Interviewer: The target is a cupin type-2 domain-containing protein from Rhodobacterales: MEIFYRSLADIKWEKSTKARVASGANPKTEWKHLIDNKICGSEGVSVGYGKIPIGEYLPLHTHTPQEIYFVTKGTGILTMDGDKTQNLGSGDTVYIPGKKRHGITNTGNVDFEYLFIFMINNWSDVKYDFQ

The starting minibinder is: SDELPLEGLAALARKLRAHRRRQARREGLSPEEARRPTAVERVVFERIRRLLRARGLGSRADVERAIR

Co-folded model of the target and the binder:
């Protein structure tokens, strides 16, 4: 297996599938695939890059795989189980255990951008449950 | 600052409130539970209140008027 590399700038923004929007995803959020088994043959890791526009939010949701966020741009609010919140800004890291409810609200004046990492081969296998 | 201005926060508060009401209907929540603000709504409402205080306002009614 060879070292794989790609630039964020060379990837087009994509939106949630119609099925995910129908189940509760915000149609205005966008993402880019960076690392995935279908892209480069990686195993046990999938890396995406998300964008939440100004005045928008990623609704509360769960999924079975654990997830990591790393915030690259903007400011916002992490929403969590137990009616808890945490301010997020560039450089912040979040670990989300499997099946823990979470969301992000963009309260900043620029797009909120972040890496999201799943310990799974393909992001398409993650099933989102929006509440 | 790096935060949304008052009108942007008010628009966001309206979106969050609308989303909450839709979710409450799907889940069959009581009217009282559906009216209770979420944690993120409370954070946004308090930021609105903070901005209104700088303008000599900030009552609960002032916050509701800004969101409406």

Designer: Every structure here, and every gain, loss or tie, is a computational estimate rather than a measurement.

Interviewer: The first variant changes the binder's aspartate 2 to alanine and alanine 39 to threonine. What happens?

Designer: Asp2, in the opening loop, pairs backbone to backbone with target Asn109. Ala39, in the third helix, rests against target Asp83 and hydrogen-bonds to it through its own backbone. The variant comes out far behind in the prediction. Yet Ala2 keeps the pairing, and Thr39 adds hydrogen bonds to Asp83 and touches target Thr85. The contacts don't explain the loss, and neither mutation can be singled out.

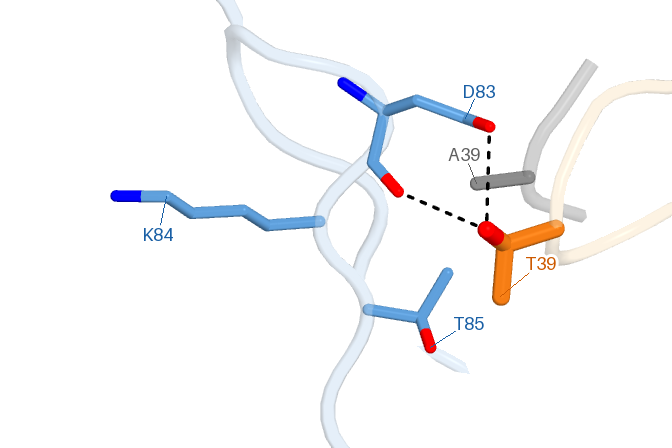
Alanine 39 to threonine near target Asp83 and Thr85, with the old side chain gray, the new one orange and target residues blue. Here and below, any dashes link polar atoms that lie close in one sampled model; a bond that most other predictions lack is treated as absent in the text.

Interviewer: What about aspartate 2 to asparagine alone, at that backbone pairing with target Asn109?

Designer: It comes out level in the prediction, so the starting design remains the incumbent. Asn2 makes the same backbone bond, which suggests that the negative charge is dispensable.

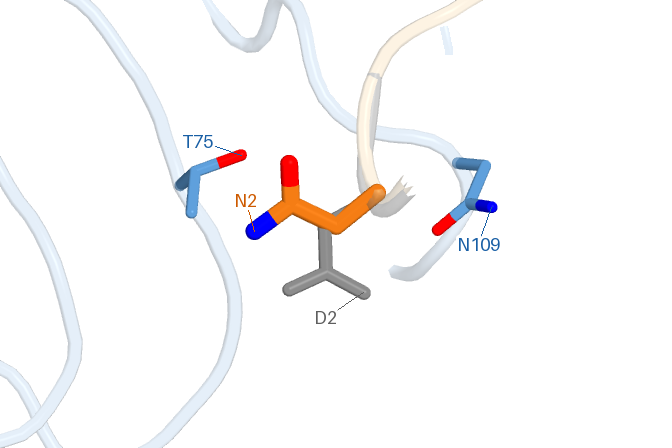
Aspartate 2 to asparagine, beside target Thr75 and Asn109.

Interviewer: And leucine 12 to tryptophan?

Designer: Leu12, in the first helix, lies against the target's Thr105 and Thr107. This variant is a far poorer predicted binder. It has no reliable placement on the target, so there are no new contacts to read. The bulky indole probably cannot fit where leucine sits.

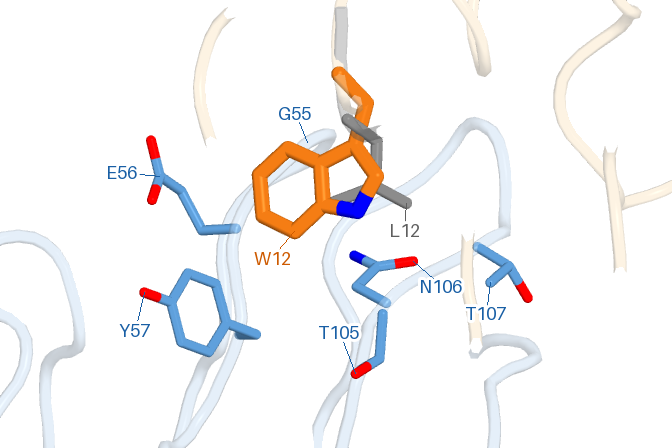
Leucine 12 to tryptophan, with target Tyr57, Thr105 and Thr107.

Interviewer: How does glutamate 27 to tyrosine fare?

Designer: Glu27, farther along the first helix, only grazes the target's last residue, Gln131. The variant comes out ahead in the prediction and becomes the incumbent. Tyr27 packs against Gln131, plausibly because a ring offers a broader surface. Elsewhere on the binder, Leu12 reaches target Gly55, Arg22 hydrogen-bonds to target Tyr57, and Gln23 bonds to the backbone of target Phe130.

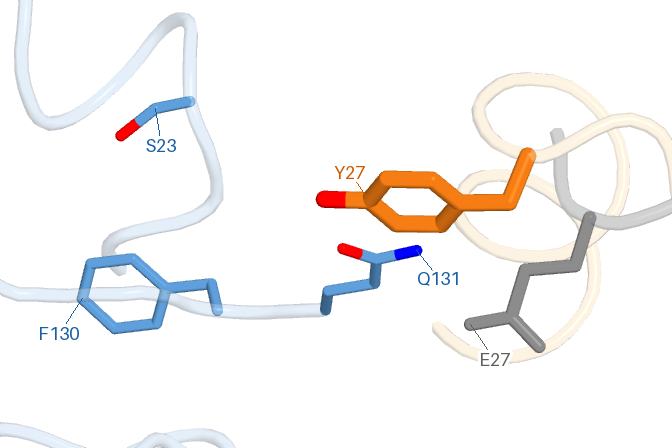
Glutamate 27 to tyrosine, near target Ser23, Phe130 and Gln131.

Interviewer: With Tyr27 in place, what do arginine 26 to glutamate and arginine 42 to lysine do?

Designer: Arg26, in the first helix, hydrogen-bonds to the backbone of target Ala22. Arg42, in the third, forms a salt bridge with target Asp83. The result is a poorer predicted binder. Lys42 keeps the bridge, but Glu26 finds no lasting contact, and the binder's Leu12, Lys15 and His19 lose some packing. Glutamate's side chain cannot donate a hydrogen bond as arginine's does, so I suspect position 26, though it isn't isolated.

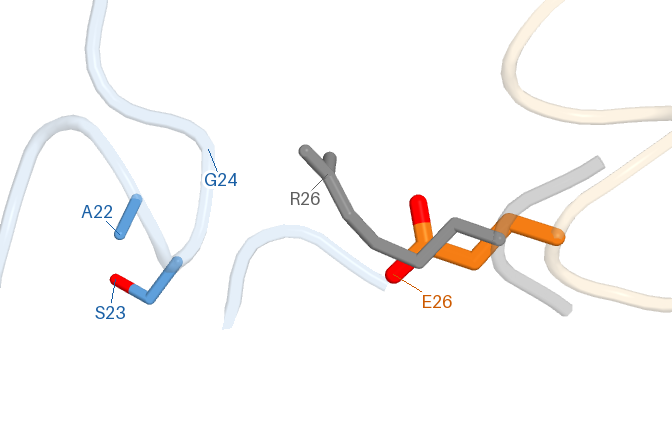
Arginine 26 to glutamate, beside target Ala22, Ser23 and Gly24.

Interviewer: What about glutamate 3 to arginine together with arginine 47 to glutamine?

Designer: Glu3, in the opening loop, hydrogen-bonds to target Thr107. Arg47, in the third helix, lies on target Ile77 and bonds to target Asn87 and Thr107. The pair comes out behind in the prediction. Arg3 merely brushes the target from Thr107 to Asn109, Gln47 hardly reaches Thr107, and binder Arg26 loses its bond to target Ala22. Both mutations remove hydrogen bonds, so either could be responsible.

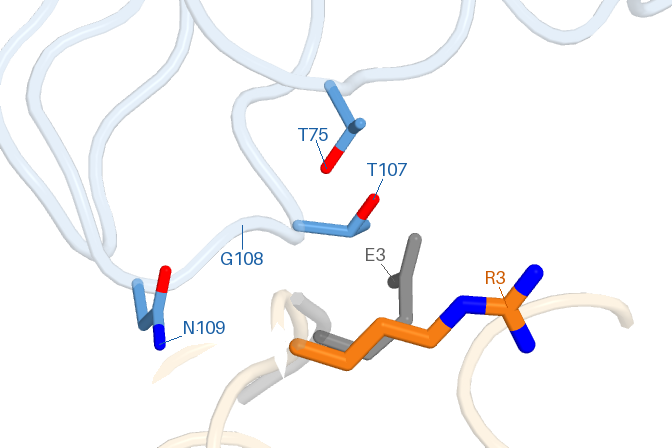
Glutamate 3 to arginine, with target Thr75, Thr107, Gly108 and Asn109.

Interviewer: And valine 43 to isoleucine?

Designer: Val43, in the third helix, sits against the target's Ile77 and Thr85. The prediction is about even, and valine stays. Ile43 touches the same residues. Binder Leu16 gains a contact while Leu12 and Arg47 give some up, so the extra carbon seems tolerated without adding much.

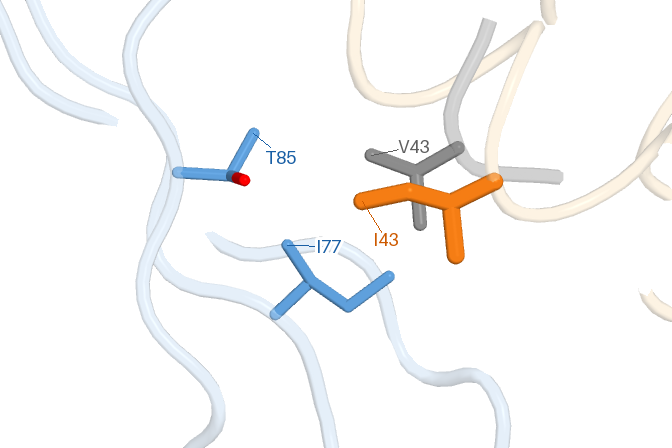
Valine 43 to isoleucine, beside target Ile77 and Thr85.

Interviewer: Suppose aspartate 2 to asparagine is combined with lysine 15 to asparagine?

Designer: In the incumbent, Asp2's backbone bonds to target Thr75 and Asn109. Lys15, in the first helix, bonds to the backbone of target Gly55 and forms a salt bridge with target Glu56, but lies near target Lys28. This is a better predicted binder, and both mutations carry forward. Asn2 retains the Asn109 pairing. Asn15 keeps the Gly55 bond, hydrogen-bonds to Glu56 and meets target Tyr57, while binder Tyr27 gains contacts with target Ser23 and Phe130. Since Asn2 alone is neutral in the starting design, Asn15 is the likelier contributor, perhaps by relieving repulsion between the lysines.

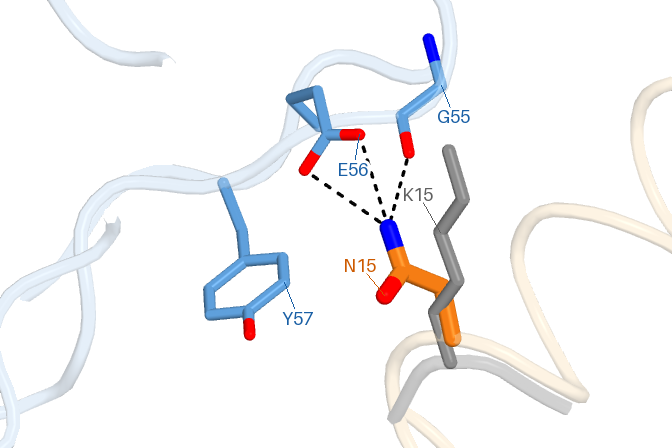
Lysine 15 to asparagine, with target Gly55, Glu56 and Tyr57.

Interviewer: What does histidine 19 to tyrosine do?

Designer: His19, a helical turn further on, hydrogen-bonds to target Tyr57 and nestles against it and target Pro59. Tyrosine comes out ahead in the prediction, giving a new incumbent. It keeps that packing and trades the Tyr57 bond for one to the backbone of target Gly24, which it also leans on. Its longer reach probably helps, even though binder Tyr27 slips off target Phe130.

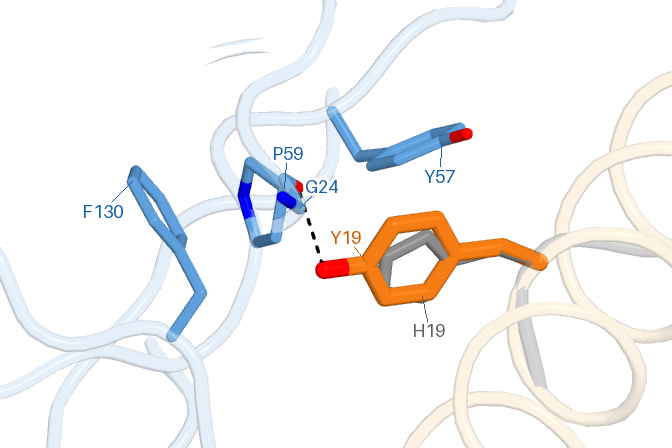
Histidine 19 to tyrosine, among target Gly24, Tyr57 and Pro59.

Interviewer: And glutamine 23 to arginine?

Designer: Gln23, on the same helix, bonds to the backbone of target Phe130. Arginine makes a poorer predicted binder. That bond disappears, Arg23 lands near target Arg101, and binder Tyr19 loses hold of target Gly24. Repulsion between positive charges is a likely cause.

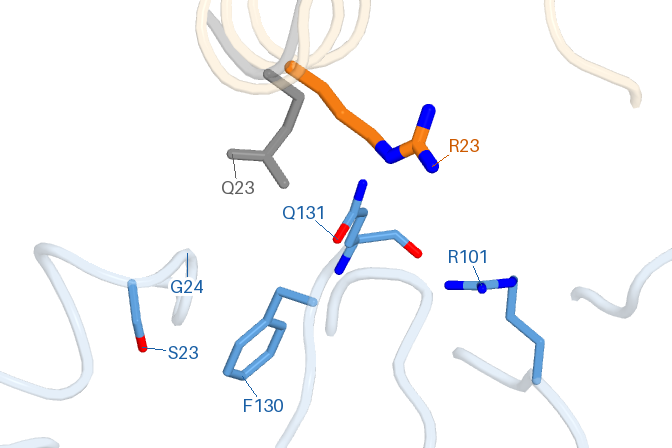
Glutamine 23 to arginine, near target Gly24, Arg101 and Phe130.

Interviewer: How about arginine 47 to valine?

Designer: Arg47 still spans the target's Ile77, Asn87 and Thr107. The variant comes out far behind in the prediction, with no dependable bound arrangement. Valine is short and has no side-chain hydrogen-bond donor. Alongside the variant containing Gln47, this suggests the site needs both reach and polar groups.

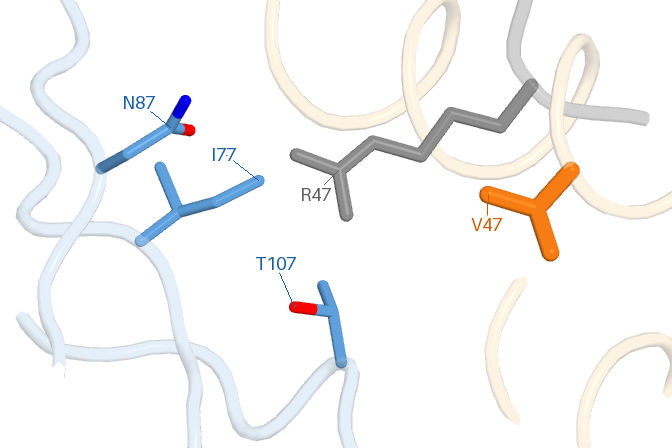
Arginine 47 to valine, with target Ile77, Asn87 and Thr107.

Interviewer: What happens with tyrosine 27 to arginine?

Designer: Tyr27 rests on target Gln131 and bonds to the backbone of target Ser23. This one is a poorer predicted binder. Arg27 only skims Gln131, and binder Arg26 stops packing against target Ala22. A flexible, charged side chain seems to cover this spot less well than the ring.

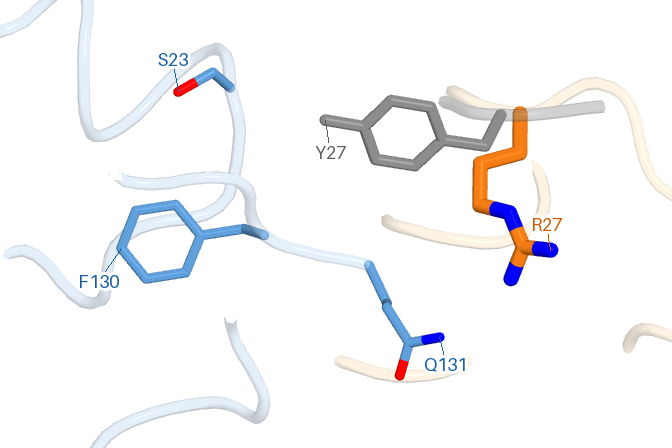
Tyrosine 27 to arginine, beside target Ser23, Phe130 and Gln131.

Interviewer: And asparagine 2 to glutamine, where the backbone pairs with target Asn109?

Designer: It ties with the incumbent in the prediction, so Asn2 stays. Gln2 preserves the pairing. Binder Ser1 loses its bond to Asn109, while binder Asn15 gains one to target Tyr57. A contact made through the backbone probably explains why these polar side chains are interchangeable.

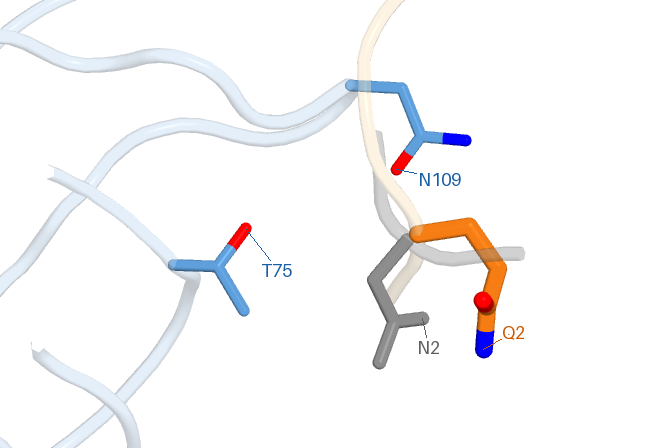
Asparagine 2 to glutamine, near target Thr75 and Asn109.

Interviewer: What about asparagine 15 to lysine with tyrosine 19 to glutamate?

Designer: Asn15 engages the target's Gly55, Glu56 and Tyr57, and Tyr19 its Gly24, Tyr57 and Pro59. The combination is a far poorer predicted binder. Lys15 regains the Glu56 salt bridge but again sits near target Lys28, and Glu19 touches only Tyr57. The binder's Arg22 and Gln23 also lose hydrogen bonds. Repulsion and lost aromatic packing may both contribute, in unknown shares.

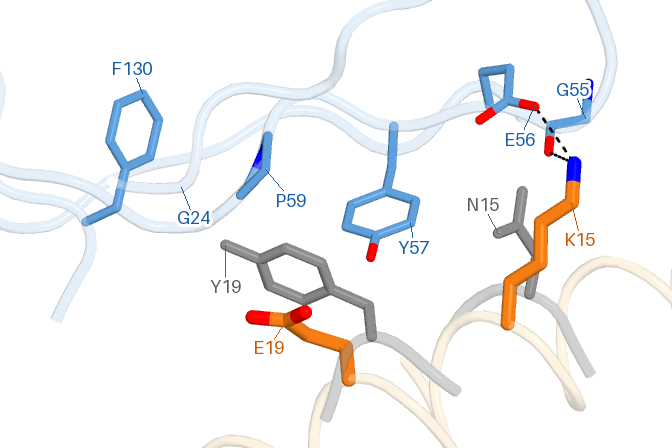
Asparagine 15 to lysine and tyrosine 19 to glutamate, with target Gly24, Glu56, Tyr57 and Pro59.

Interviewer: How does tyrosine 27 to leucine fare, given the ring's contacts with target Ser23 and Gln131?

Designer: It comes out about level in the prediction, and tyrosine is retained. Leu27 lacks the Ser23 bond but still covers Gln131, while binder Arg26 shifts from target Ala22 to the backbones of target Ser23 and Phe130. Tyrosine and leucine pack here whereas glutamate and arginine hardly do, so packing appears to matter more than the hydroxyl.

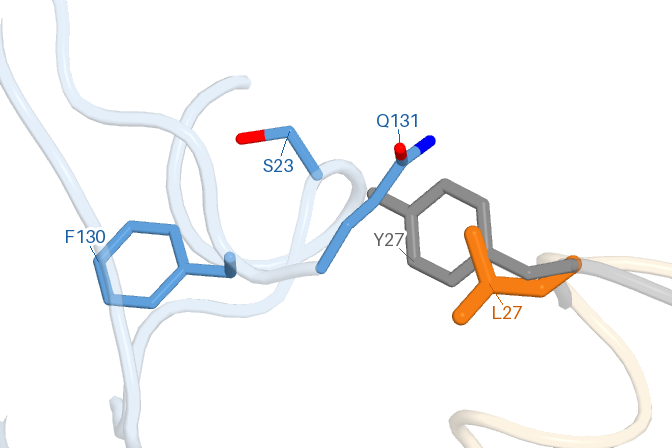
Tyrosine 27 to leucine, with target Ser23, Phe130 and Gln131.

Interviewer: And alanine 39 to tyrosine?

Designer: Ala39 now simply touches target Asp83. The variant comes out behind in the prediction. Tyr39 spreads over the target's Leu60, Thr79, Asp83 and Thr85 and bonds to its Met80 backbone. However, binder Val40 leaves target Ile77 and Thr105 for Leu60. The ring may win its contacts by displacing its neighbour.

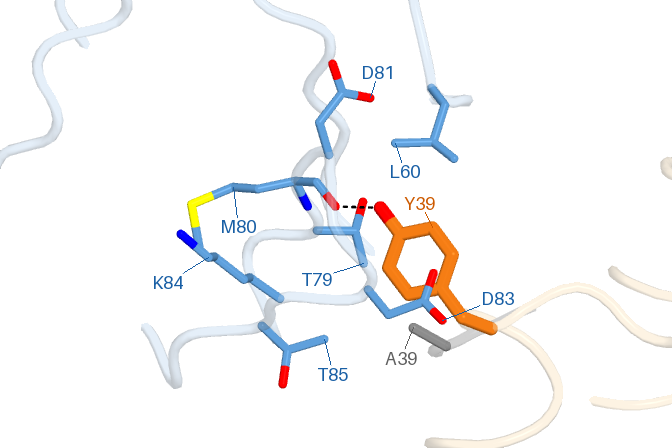
Alanine 39 to tyrosine, among target Leu60, Thr79, Met80, Asp83 and Thr85.

Interviewer: What does leucine 4 to arginine do?

Designer: Leu4, in the opening loop, pairs backbone to backbone with target Thr107 and lies against it and target Gly108. The result is a far poorer predicted binder. Arg4 makes no stable contact, and the binder's Ser1 and Asn2 lose their bonds to target Asn109. Leucine's nonpolar side chain probably holds the loop where its backbone can pair.

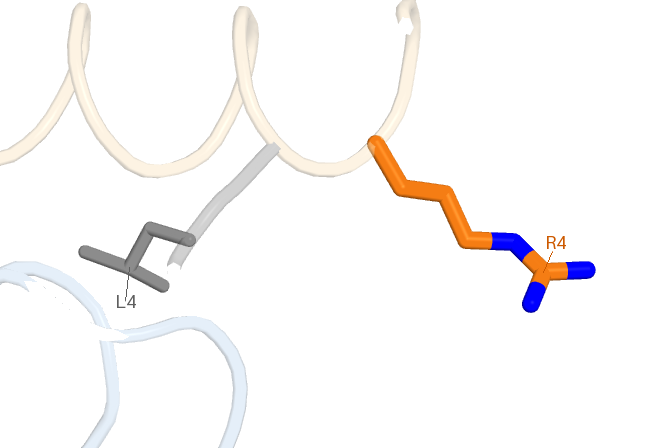
Leucine 4 to arginine, with the old binder laid onto the new pose and no target residue close enough to draw.

Interviewer: Which design is best overall?

Designer: It combines aspartate 2 to asparagine, lysine 15 to asparagine, histidine 19 to tyrosine and glutamate 27 to tyrosine. It is a far better predicted binder than the start, with a confidently modelled interface. Its sequence is: SNELPLEGLAALARNLRAYRRRQARRYGLSPEEARRPTAVERVVFERIRRLLRARGLGSRADVERAIR

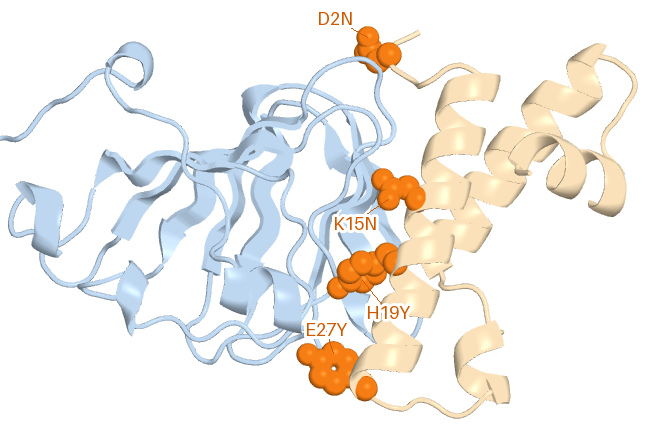
The final complex, with the target pale blue, the binder pale orange and side chains that differ from the start as orange spheres.

Interviewer: So what does this target want from a binder?

Designer: Around the target's Thr107, the predictions favor keeping binder Leu4, Leu12 and Arg47: two medium-sized nonpolar side chains and a long hydrogen-bond donor. They strongly disfavor arginine at 4, tryptophan at 12 and valine at 47. Position 2 works through its backbone and accepts several polar residues.

Along the first helix, they favor neutral, polar Asn15 near target Lys28, aromatic Tyr19 reaching from target Tyr57 to Gly24, and tyrosine or leucine at 27 against target Gln131. Gln23 is preferred to a positive charge near target Arg101, and Arg26 looks worth keeping. Glutamate at 19 or 26 is suspect, though each appears only in a paired mutation.

In the third helix, they favor small Ala39 over tyrosine, and accept valine or isoleucine at 43. Extra contacts from one side chain are a poor guide when its neighbours lose theirs.